The binder covered an exposed β-strand of the oligopeptide transport ATP-binding protein OppF from Enterobacteriaceae, together with the loops at either end and parts of the nearby helices. All structures and outcomes here came from computational prediction rather than measurement, and real binding may differ.

Target sequence: MTIGEIIAEPLRTYHPKMPRQEVRDRVKAMMMKVGLLPNLINRYPHEFSGGQCQRIGIARALILEPKLIICDEPVSALDVSIQAQVRQPAAATAA

Starting sequence of the 74-residue minibinder: SPAYRLFADMRFENGLWVARIDMLPAGSMTADFIDIVKEKTYEDAIRETMRRHRVPPEDVVVMDKKGHITPYAQ

Modelled complex:
């Protein structure tokens, strides 16, 4: 999956009637908020650093605009790369 | 769109469920530690976090260890 598809997945699942252009626009806006260039939307997770993969995970977690995100267990940037899924690690500065 | 978001990293430590709460302000990529919640059960730790921070269940999502996002109230 591309990073754009990863970030969009919660919108497609829980807002399936949202027009594709609106989904794309929200994904791009969220990418900017987490410090990812929107022109990278069609890239794959293995093309990104561990810190960028963290930002992809933040973007995915935030795309539904929640106030609180419960992280069952922190997942390292390595787990994101292996699973082609993105998750927020607990403490980036500790690494 | 909320002015900030809270992340609760859940772990089981010393016989208790611990939620470490970080706050991420809108437009920032740096989260700040703001709270820690300890309860006997996973669910109680979530409920106490929501109570302390005045978060209704409909504004809560769960991210599992595979990164899947599920609404808490649905």
């Amino acid at each position: 999956m591309t990073i754009g598809e990863i970030i969009a997945e919660p919108l497609r699942t829980y807002h399936p009637k949202m027009p594709r252009q609106e989904v794309r626009d929200r994904v791009k806006a969220m990418m900017m908020k987490v410090g990812l260039l929107p022109n990278l939307i069609n890239r794959y997770p293995h093309e990104f650093s561990g810190g960028q993969c963290q930002r992809i995970g933040i973007a995915r977690a935030l795309i539904l605009e929640p106030k609180l995100i419960i992280c069952d267990e922190p997942v390292s940037a390595l787990d994101v790369s292996i699973q082609a899924q993105v998750r927020q690690p607990a403490a980036a500065t500790a690494a | 769109s909320p002015a900030y978001r809270l992340f609760a990293d859940m772990r089981f430590e010393n016989g208790l469920w611990v939620a470490r709460i970080d706050m991420l302000p809108a437009g920032s990529m740096t989260a700040d530690f703001i709270d820690i919640v300890k309860e006997k059960t996973y669910e109680d730790a979530i409920r106490e976090t929501m109570r302390r921070h005045r978060v209704p269940p409909e504004d809560v999502v769960v991210m599992d260890k595979k990164g899947h996002i599920t609404p808490y109230a649905q």

The target strand, Leu68 to Cys71, was hydrophobic and flanked by the charged Lys67 and Asp72. The binder's first and fourth strands made backbone hydrogen bonds along it, while the binder's helix lay over target Leu68, Ile70 and Asp72. Its fifth strand met the target helices at Pro10, Tyr14, Arg60 and Ala61.

## Step 1: Arg11Gly, Val61Leu and Val62Ala

With Arg11Gly, Val61Leu and Val62Ala, the design ranked lower than the start. In the fourth strand, Leu61 packed against target Leu64 instead of Ile69, and Ala62 hardly reached target Ile70, which valine had covered. Position 11 had no steady contact either way. The pose shifted, and target Ile70 exchanged binder Ala8 for Tyr72. Disturbed packing there may have contributed, but no change was isolated.

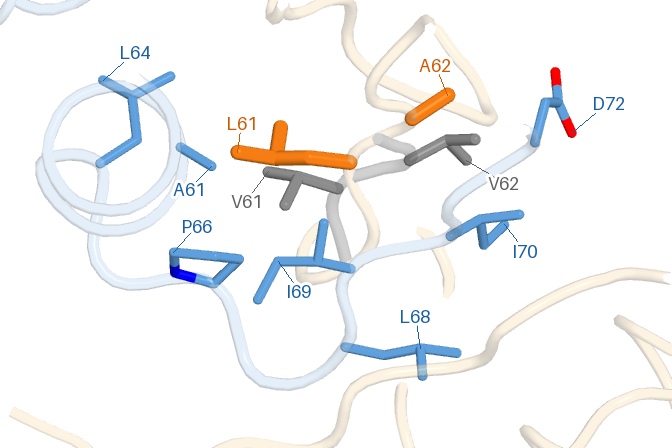
Val61Leu and Val62Ala near target Leu64, Pro66 and Ile70, with old side chains gray, new ones orange and target residues blue. The close-ups each come from a single predicted structure, whose polar contacts are dashed; a bond that most other predictions lack is treated as absent in the text.

## Step 2: Val61Leu

Alone, Val61Leu had a neutral predicted effect, and the starting sequence remained the working design. Leucine again traded target Ile69 for Leu64, keeping the contact with Pro66 and the backbone bonds to Leu68 and Ile70. Either aliphatic side chain seemed to fit, so the previous drop probably involved the other changes.

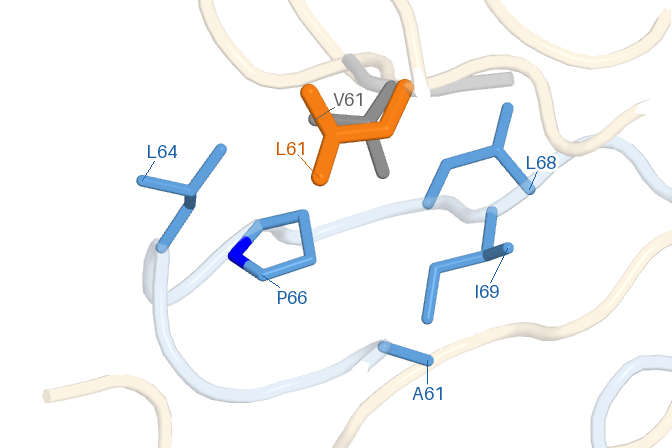
Val61Leu among target Leu64, Pro66 and Ile69.

## Step 3: Tyr42Trp

The predicted effect of Tyr42Trp, in the binder's helix, was negative. Tyrosine had rested against target Asp72 and hydrogen-bonded to it, whereas tryptophan only grazed Asp72 and Ile70. A phenolic hydroxyl suits a carboxylate, and the bulkier indole apparently could not put its own donor in the same place.

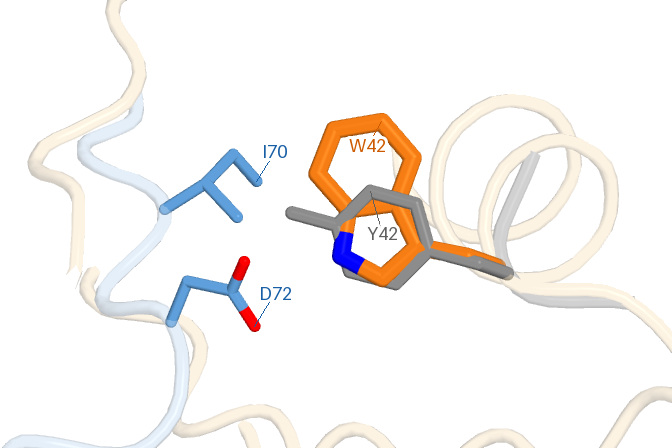
Tyr42Trp beside target Ile70 and Asp72.

## Step 4: Val62Thr, Met63Arg and Pro71Leu

Together, Val62Thr, Met63Arg and Pro71Leu ranked higher and entered the working design. Threonine, branched like valine, preserved the packing against target Ile70, and Arg63 kept the backbone bonds to Ile70 and Asp72. In the fifth strand, Leu71 retained proline's contact with target Tyr14, added a backbone hydrogen bond to it and reached target Leu64. Leucine has the backbone NH that proline lacks, which may have helped, although the credit could not be divided.

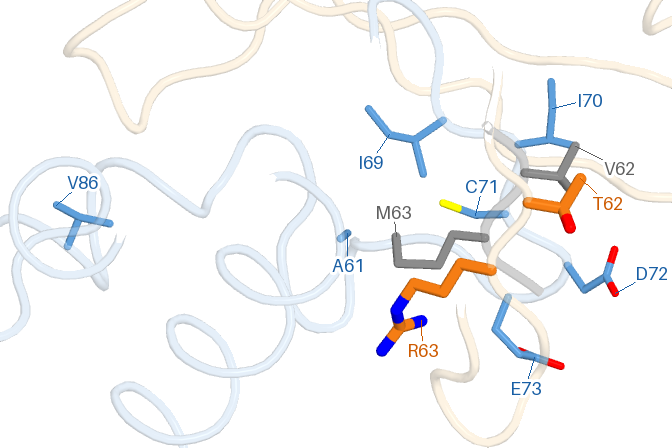
Val62Thr and Met63Arg along target Ile70, Cys71 and Asp72.

## Step 5: Thr30Gln

Thr30Gln left the ranking about level with the new working design and was not kept. Neither side chain made a lasting contact with the target, and this binder loop seemed to accommodate a longer polar residue.

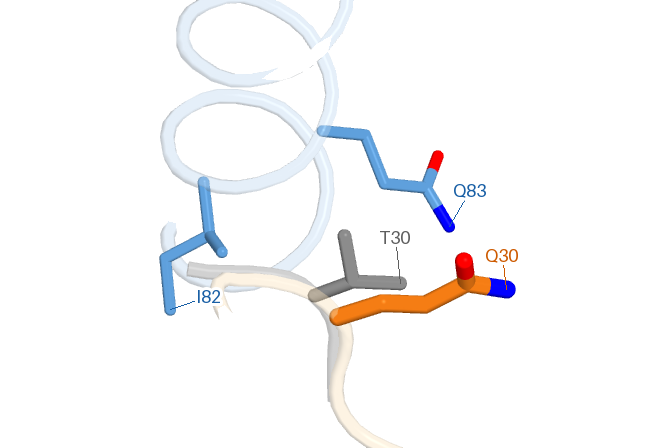
Thr30Gln with target Ile82 and Gln83.

## Step 6: Asp59Ser

Asp59Ser, in the loop before the fourth strand, ranked far lower. Serine kept the backbone bonds to target Lys67 and Leu68 but lost aspartate's packing against Lys67, whose positive charge plausibly favored an acidic neighbor. The binder also shifted, bringing its Arg5 near the like-charged target Arg87 and separating its Met29 from target Val34.

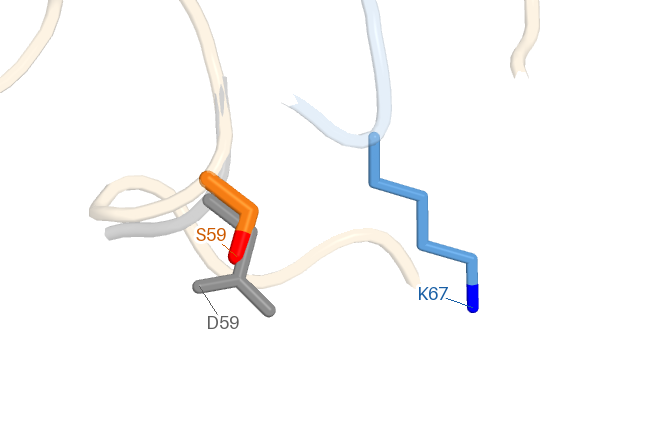
Asp59Ser next to target Lys67.

## Step 7: Ala8Asp, Thr70Trp and Gln74Ile

The combination of Ala8Asp, Thr70Trp and Gln74Ile had a strongly negative predicted effect. In the first strand, Ala8 had packed against target Ile70 and made backbone bonds to Ile69 and Cys71. Aspartate lost all of these, and the pose moved. Binder positions 70 and 74 had only brushed target Tyr14, so a charge placed against the hydrophobic strand was the likeliest cause, though it was not tested alone.

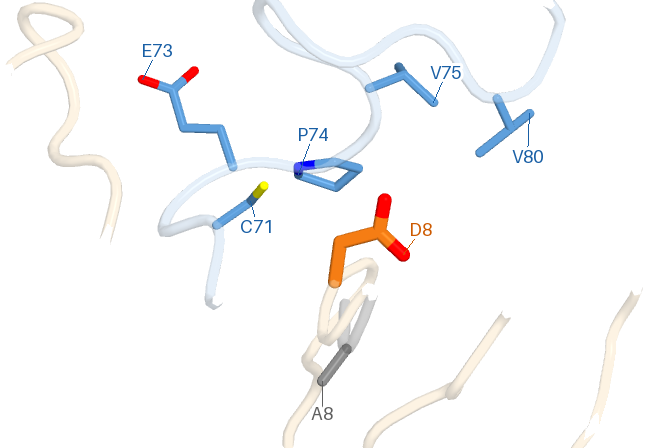
Ala8Asp near target Cys71, Glu73, Pro74 and Val75.

## Step 8: Asp22Phe, Arg63Glu and Leu71Pro

A variant carrying Asp22Phe, Arg63Glu and Leu71Pro ranked about the same and was set aside. Phe22, in the second strand, gained a contact with target Ile82, and Glu63 added packing and a hydrogen bond with target Ser76. Pro71 lost the backbone bond to target Tyr14 but still touched Tyr14 and Leu64. The gains and the loss may have cancelled, or each may have mattered little.

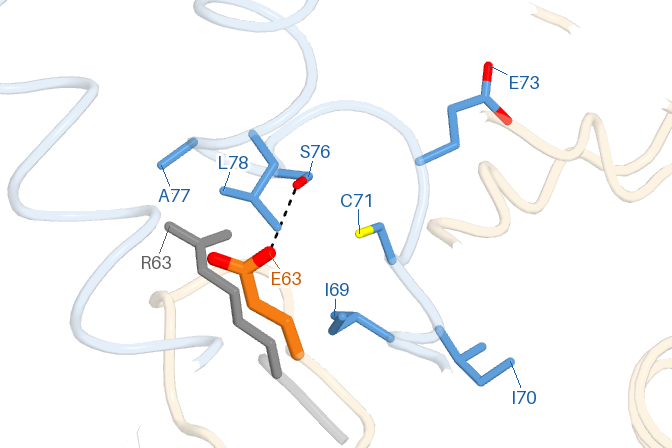
Arg63Glu near target Ile70, Cys71 and Ser76.

## Step 9: Ala8Gly

With Ala8Gly alone, the design ranked far lower. The backbone bonds to target Ile69 and Cys71 survived, but the contact with Ile70 disappeared with the methyl group. Binder Tyr4 and Val55 also lost their packing against target Lys67 and Leu68, respectively. Glycine is flexible and a poor strand former, so it probably loosened the first strand as well as leaving a gap.

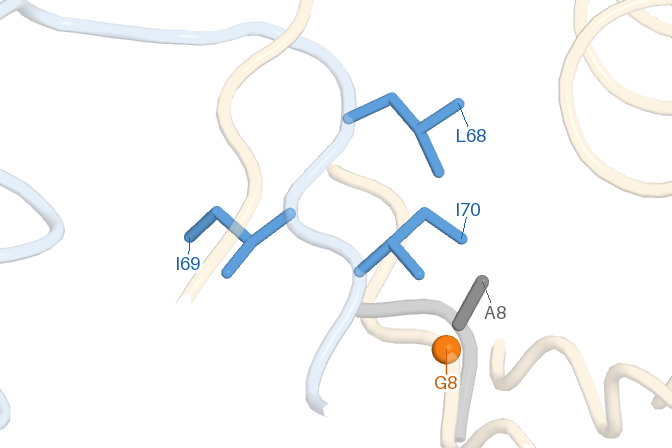
Ala8Gly opposite target Leu68, Ile69 and Ile70.

## Step 10: Ile69Tyr

Ile69Tyr, in the binder's fifth strand, had a negative predicted effect. Isoleucine had sat among target Pro10, Arg60 and Ala61. Tyrosine kept only Ala61 of these, reaching instead to target Ile58, Leu62 and Ile69 and hydrogen-bonding to Gln83. The pose shifted, suggesting that the ring did not fit the original site and that its new contacts were poor compensation.

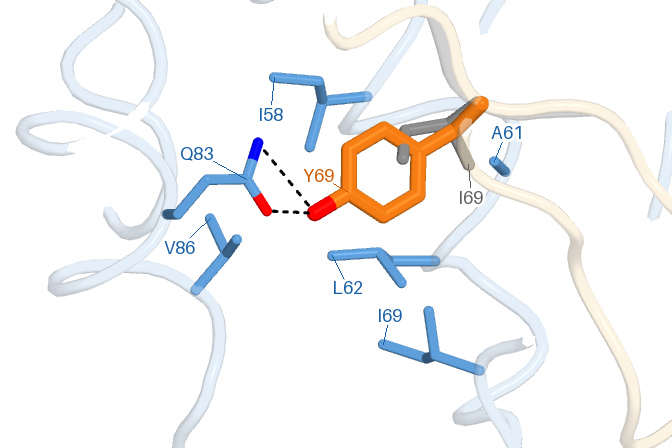
Binder Ile69Tyr among target Ile58, Ala61, Leu62 and Gln83.

## Step 11: Asp59Asn, Arg63Tyr and His68Ser

Asp59Asn, Arg63Tyr and His68Ser together ranked much lower. Asn59 preserved the backbone bonds but, like serine before it, no longer lay against target Lys67. Tyr63 added a contact with target Leu78, and binder position 68 stayed at the fringe of target Arg60. Because asparagine resembles aspartate in size, the result was consistent with a need for negative charge, although the other changes could have contributed.

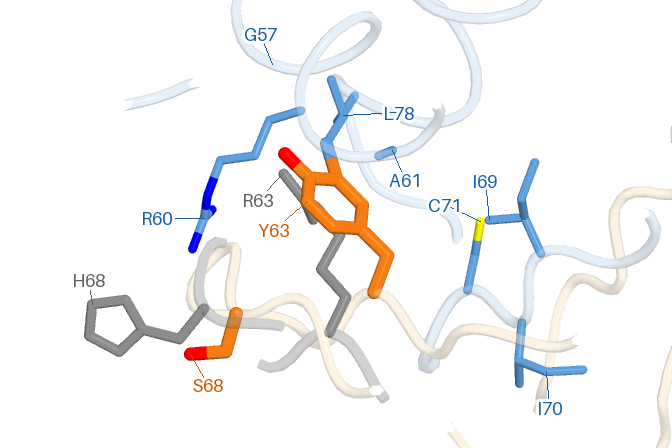
Arg63Tyr and His68Ser with target Arg60, Ile70 and Leu78.

## Step 12: Pro2Asn

The predicted effect of Pro2Asn was neutral, and the working design kept its proline. That residue had leaned on target Lys67, whereas asparagine found no steady partner. This contact near the binder's N-terminus therefore appeared dispensable.

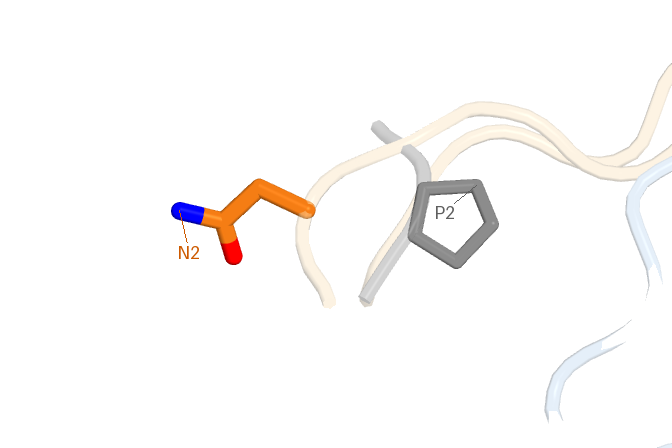
Pro2Asn, with no target residue close enough to be drawn.

## Step 13: Thr30Gly

Thr30Gly ranked far lower. Neither residue held a steady contact with the target, so direct interactions did not explain the drop. Elsewhere, binder Met29 left target Val34 and binder Ile69 left Pro10 and Arg60, while binder Met10 and Leu24 gained contacts. Since glutamine had been tolerated, glycine may have made the loop too flexible.

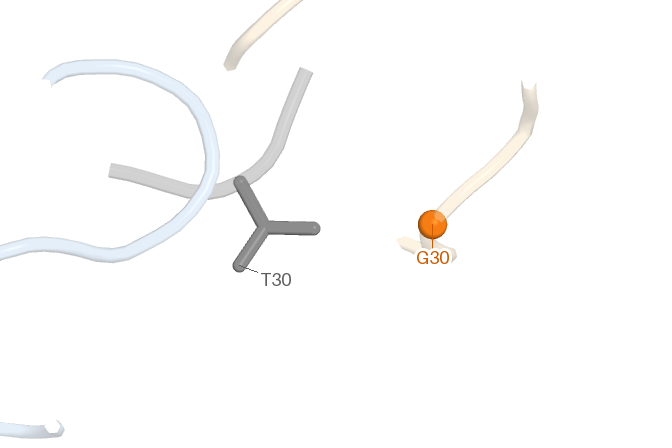
Thr30Gly, with no target residue within drawing range.

## Step 14: Tyr42His

For Tyr42His, the predicted effect was negative. Histidine kept a hydrogen bond to target Asp72 and packed against it, although binder Val60 lost its contact with target Ile70. The bond alone was apparently not enough. Taken with the tryptophan result, this suggested that tyrosine's particular length and shape suited the site.

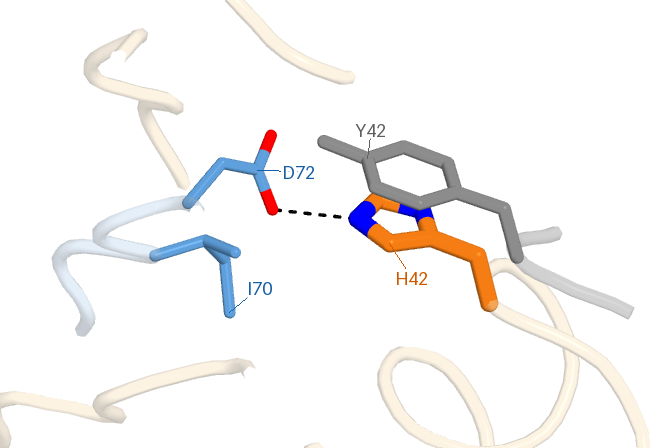
Tyr42His beside target Ile70 and Asp72.

## Step 15: Leu6Asp, Phe7Val and Thr62Ala

The design with Leu6Asp, Phe7Val and Thr62Ala ranked far lower. Each change removed packing from the target strand: Asp6 kept its backbone bonds but lost Leu68, Val7 scarcely reached Ile69, and Ala62 only skimmed Ile70. A new salt bridge from binder Asp59 to target Lys67 did not offset this. Lost hydrophobic cover was the probable cause, with each change's share unknown.

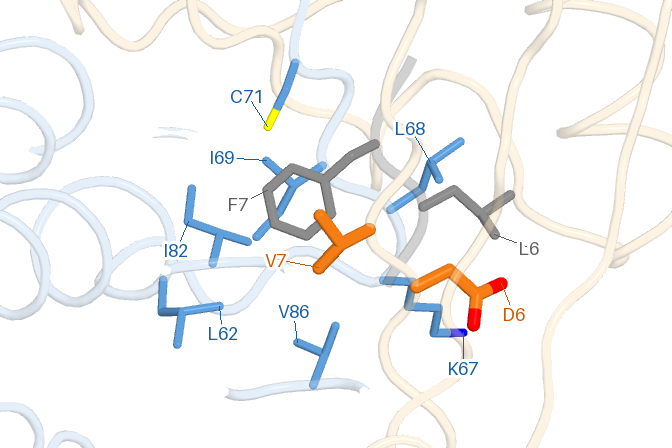
Leu6Asp and Phe7Val along target Lys67, Leu68 and Ile69.

## Step 16: Arg5His

Arg5His, in the first strand, had a positive predicted effect and joined the working design. Histidine retained arginine's packing against target Leu62 and its hydrogen bond to the Pro66 backbone. Arginine had also placed a positive charge near target Lys33, a repulsion that the mostly neutral histidine probably relieved. Binder Ser1 and Pro2 now engaged target Glu65, while Pro2 and Ala8 stopped packing against target Lys67 and Ile70, respectively.

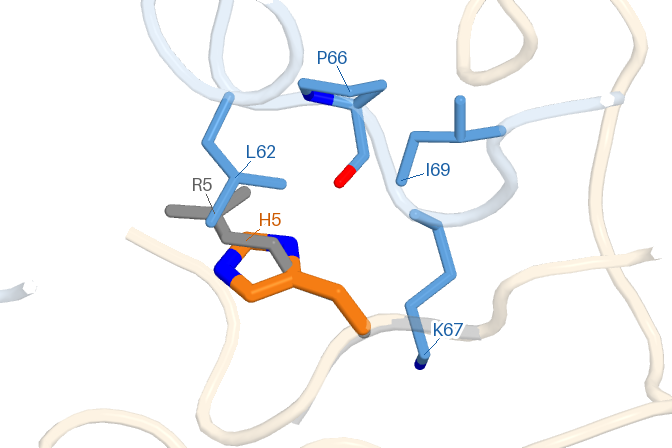
Arg5His near target Leu62 and Pro66.

## Step 17: Tyr4Trp, His68Phe and Tyr72Asn

Adding Tyr4Trp, His68Phe and Tyr72Asn gave a design that ranked lower. Trp4 lay against target Lys67 as tyrosine had, and Phe68 remained marginal to target Glu9 and Arg60. Asn72 lost a faint contact with target Ile70, and binder Thr62 no longer packed there either. Uncovering Ile70 may have outweighed a new salt bridge between binder Arg63 and target Asp79, but no single change could be blamed.

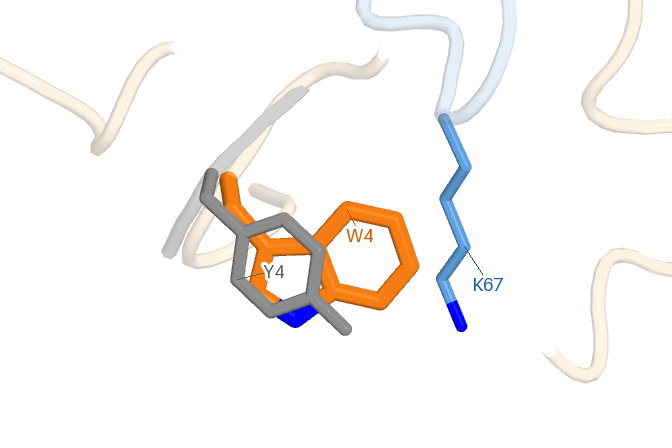
Tyr4Trp against target Lys67.

## The final design and what the target wants

The best design came from step 16 and carried Arg5His, Val62Thr, Met63Arg and Pro71Leu. It ranked far higher than the start, and its interface was predicted with confidence.

Final sequence: SPAYHLFADMRFENGLWVARIDMLPAGSMTADFIDIVKEKTYEDAIRETMRRHRVPPEDVVTRDKKGHITLYAQ

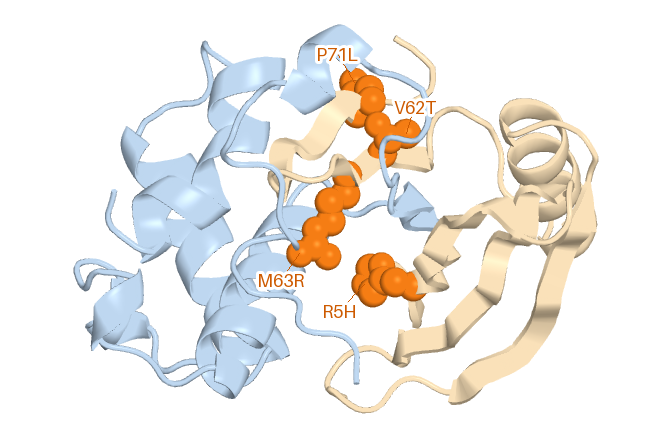
The final complex, with the target pale blue, the binder pale orange and side chains that differ from the start as orange spheres.

The predictions favored a binder that paired with the target backbone from Lys67 to Asp72, using binder positions 6, 8 and 10 in one segment and 59, 61 and 63 in another. They also favored close cover of the hydrophobic target strand, supplied by binder Leu6 and Phe7, a small alanine at 8, valine or leucine at 61, and a branched threonine or valine at 62.

Around this core, the preferred binder residues were aspartate at 59 beside target Lys67, tyrosine at 42 facing Asp72, isoleucine at 69 against the helices, and histidine rather than arginine at 5, near Lys33. Leucine at 71 appeared to suit target Tyr14, but was never tested alone.

The predictions disfavored glycine at binder positions 8 and 30, a bulky ring at 69, and tryptophan or histidine at 42. Designs that removed the charge at 59, placed aspartate at 6 or 8, or trimmed positions 7 or 62 also ranked lower, though most of that evidence came from combined changes. Extra peripheral contacts did not make up for disturbed packing on the central strand.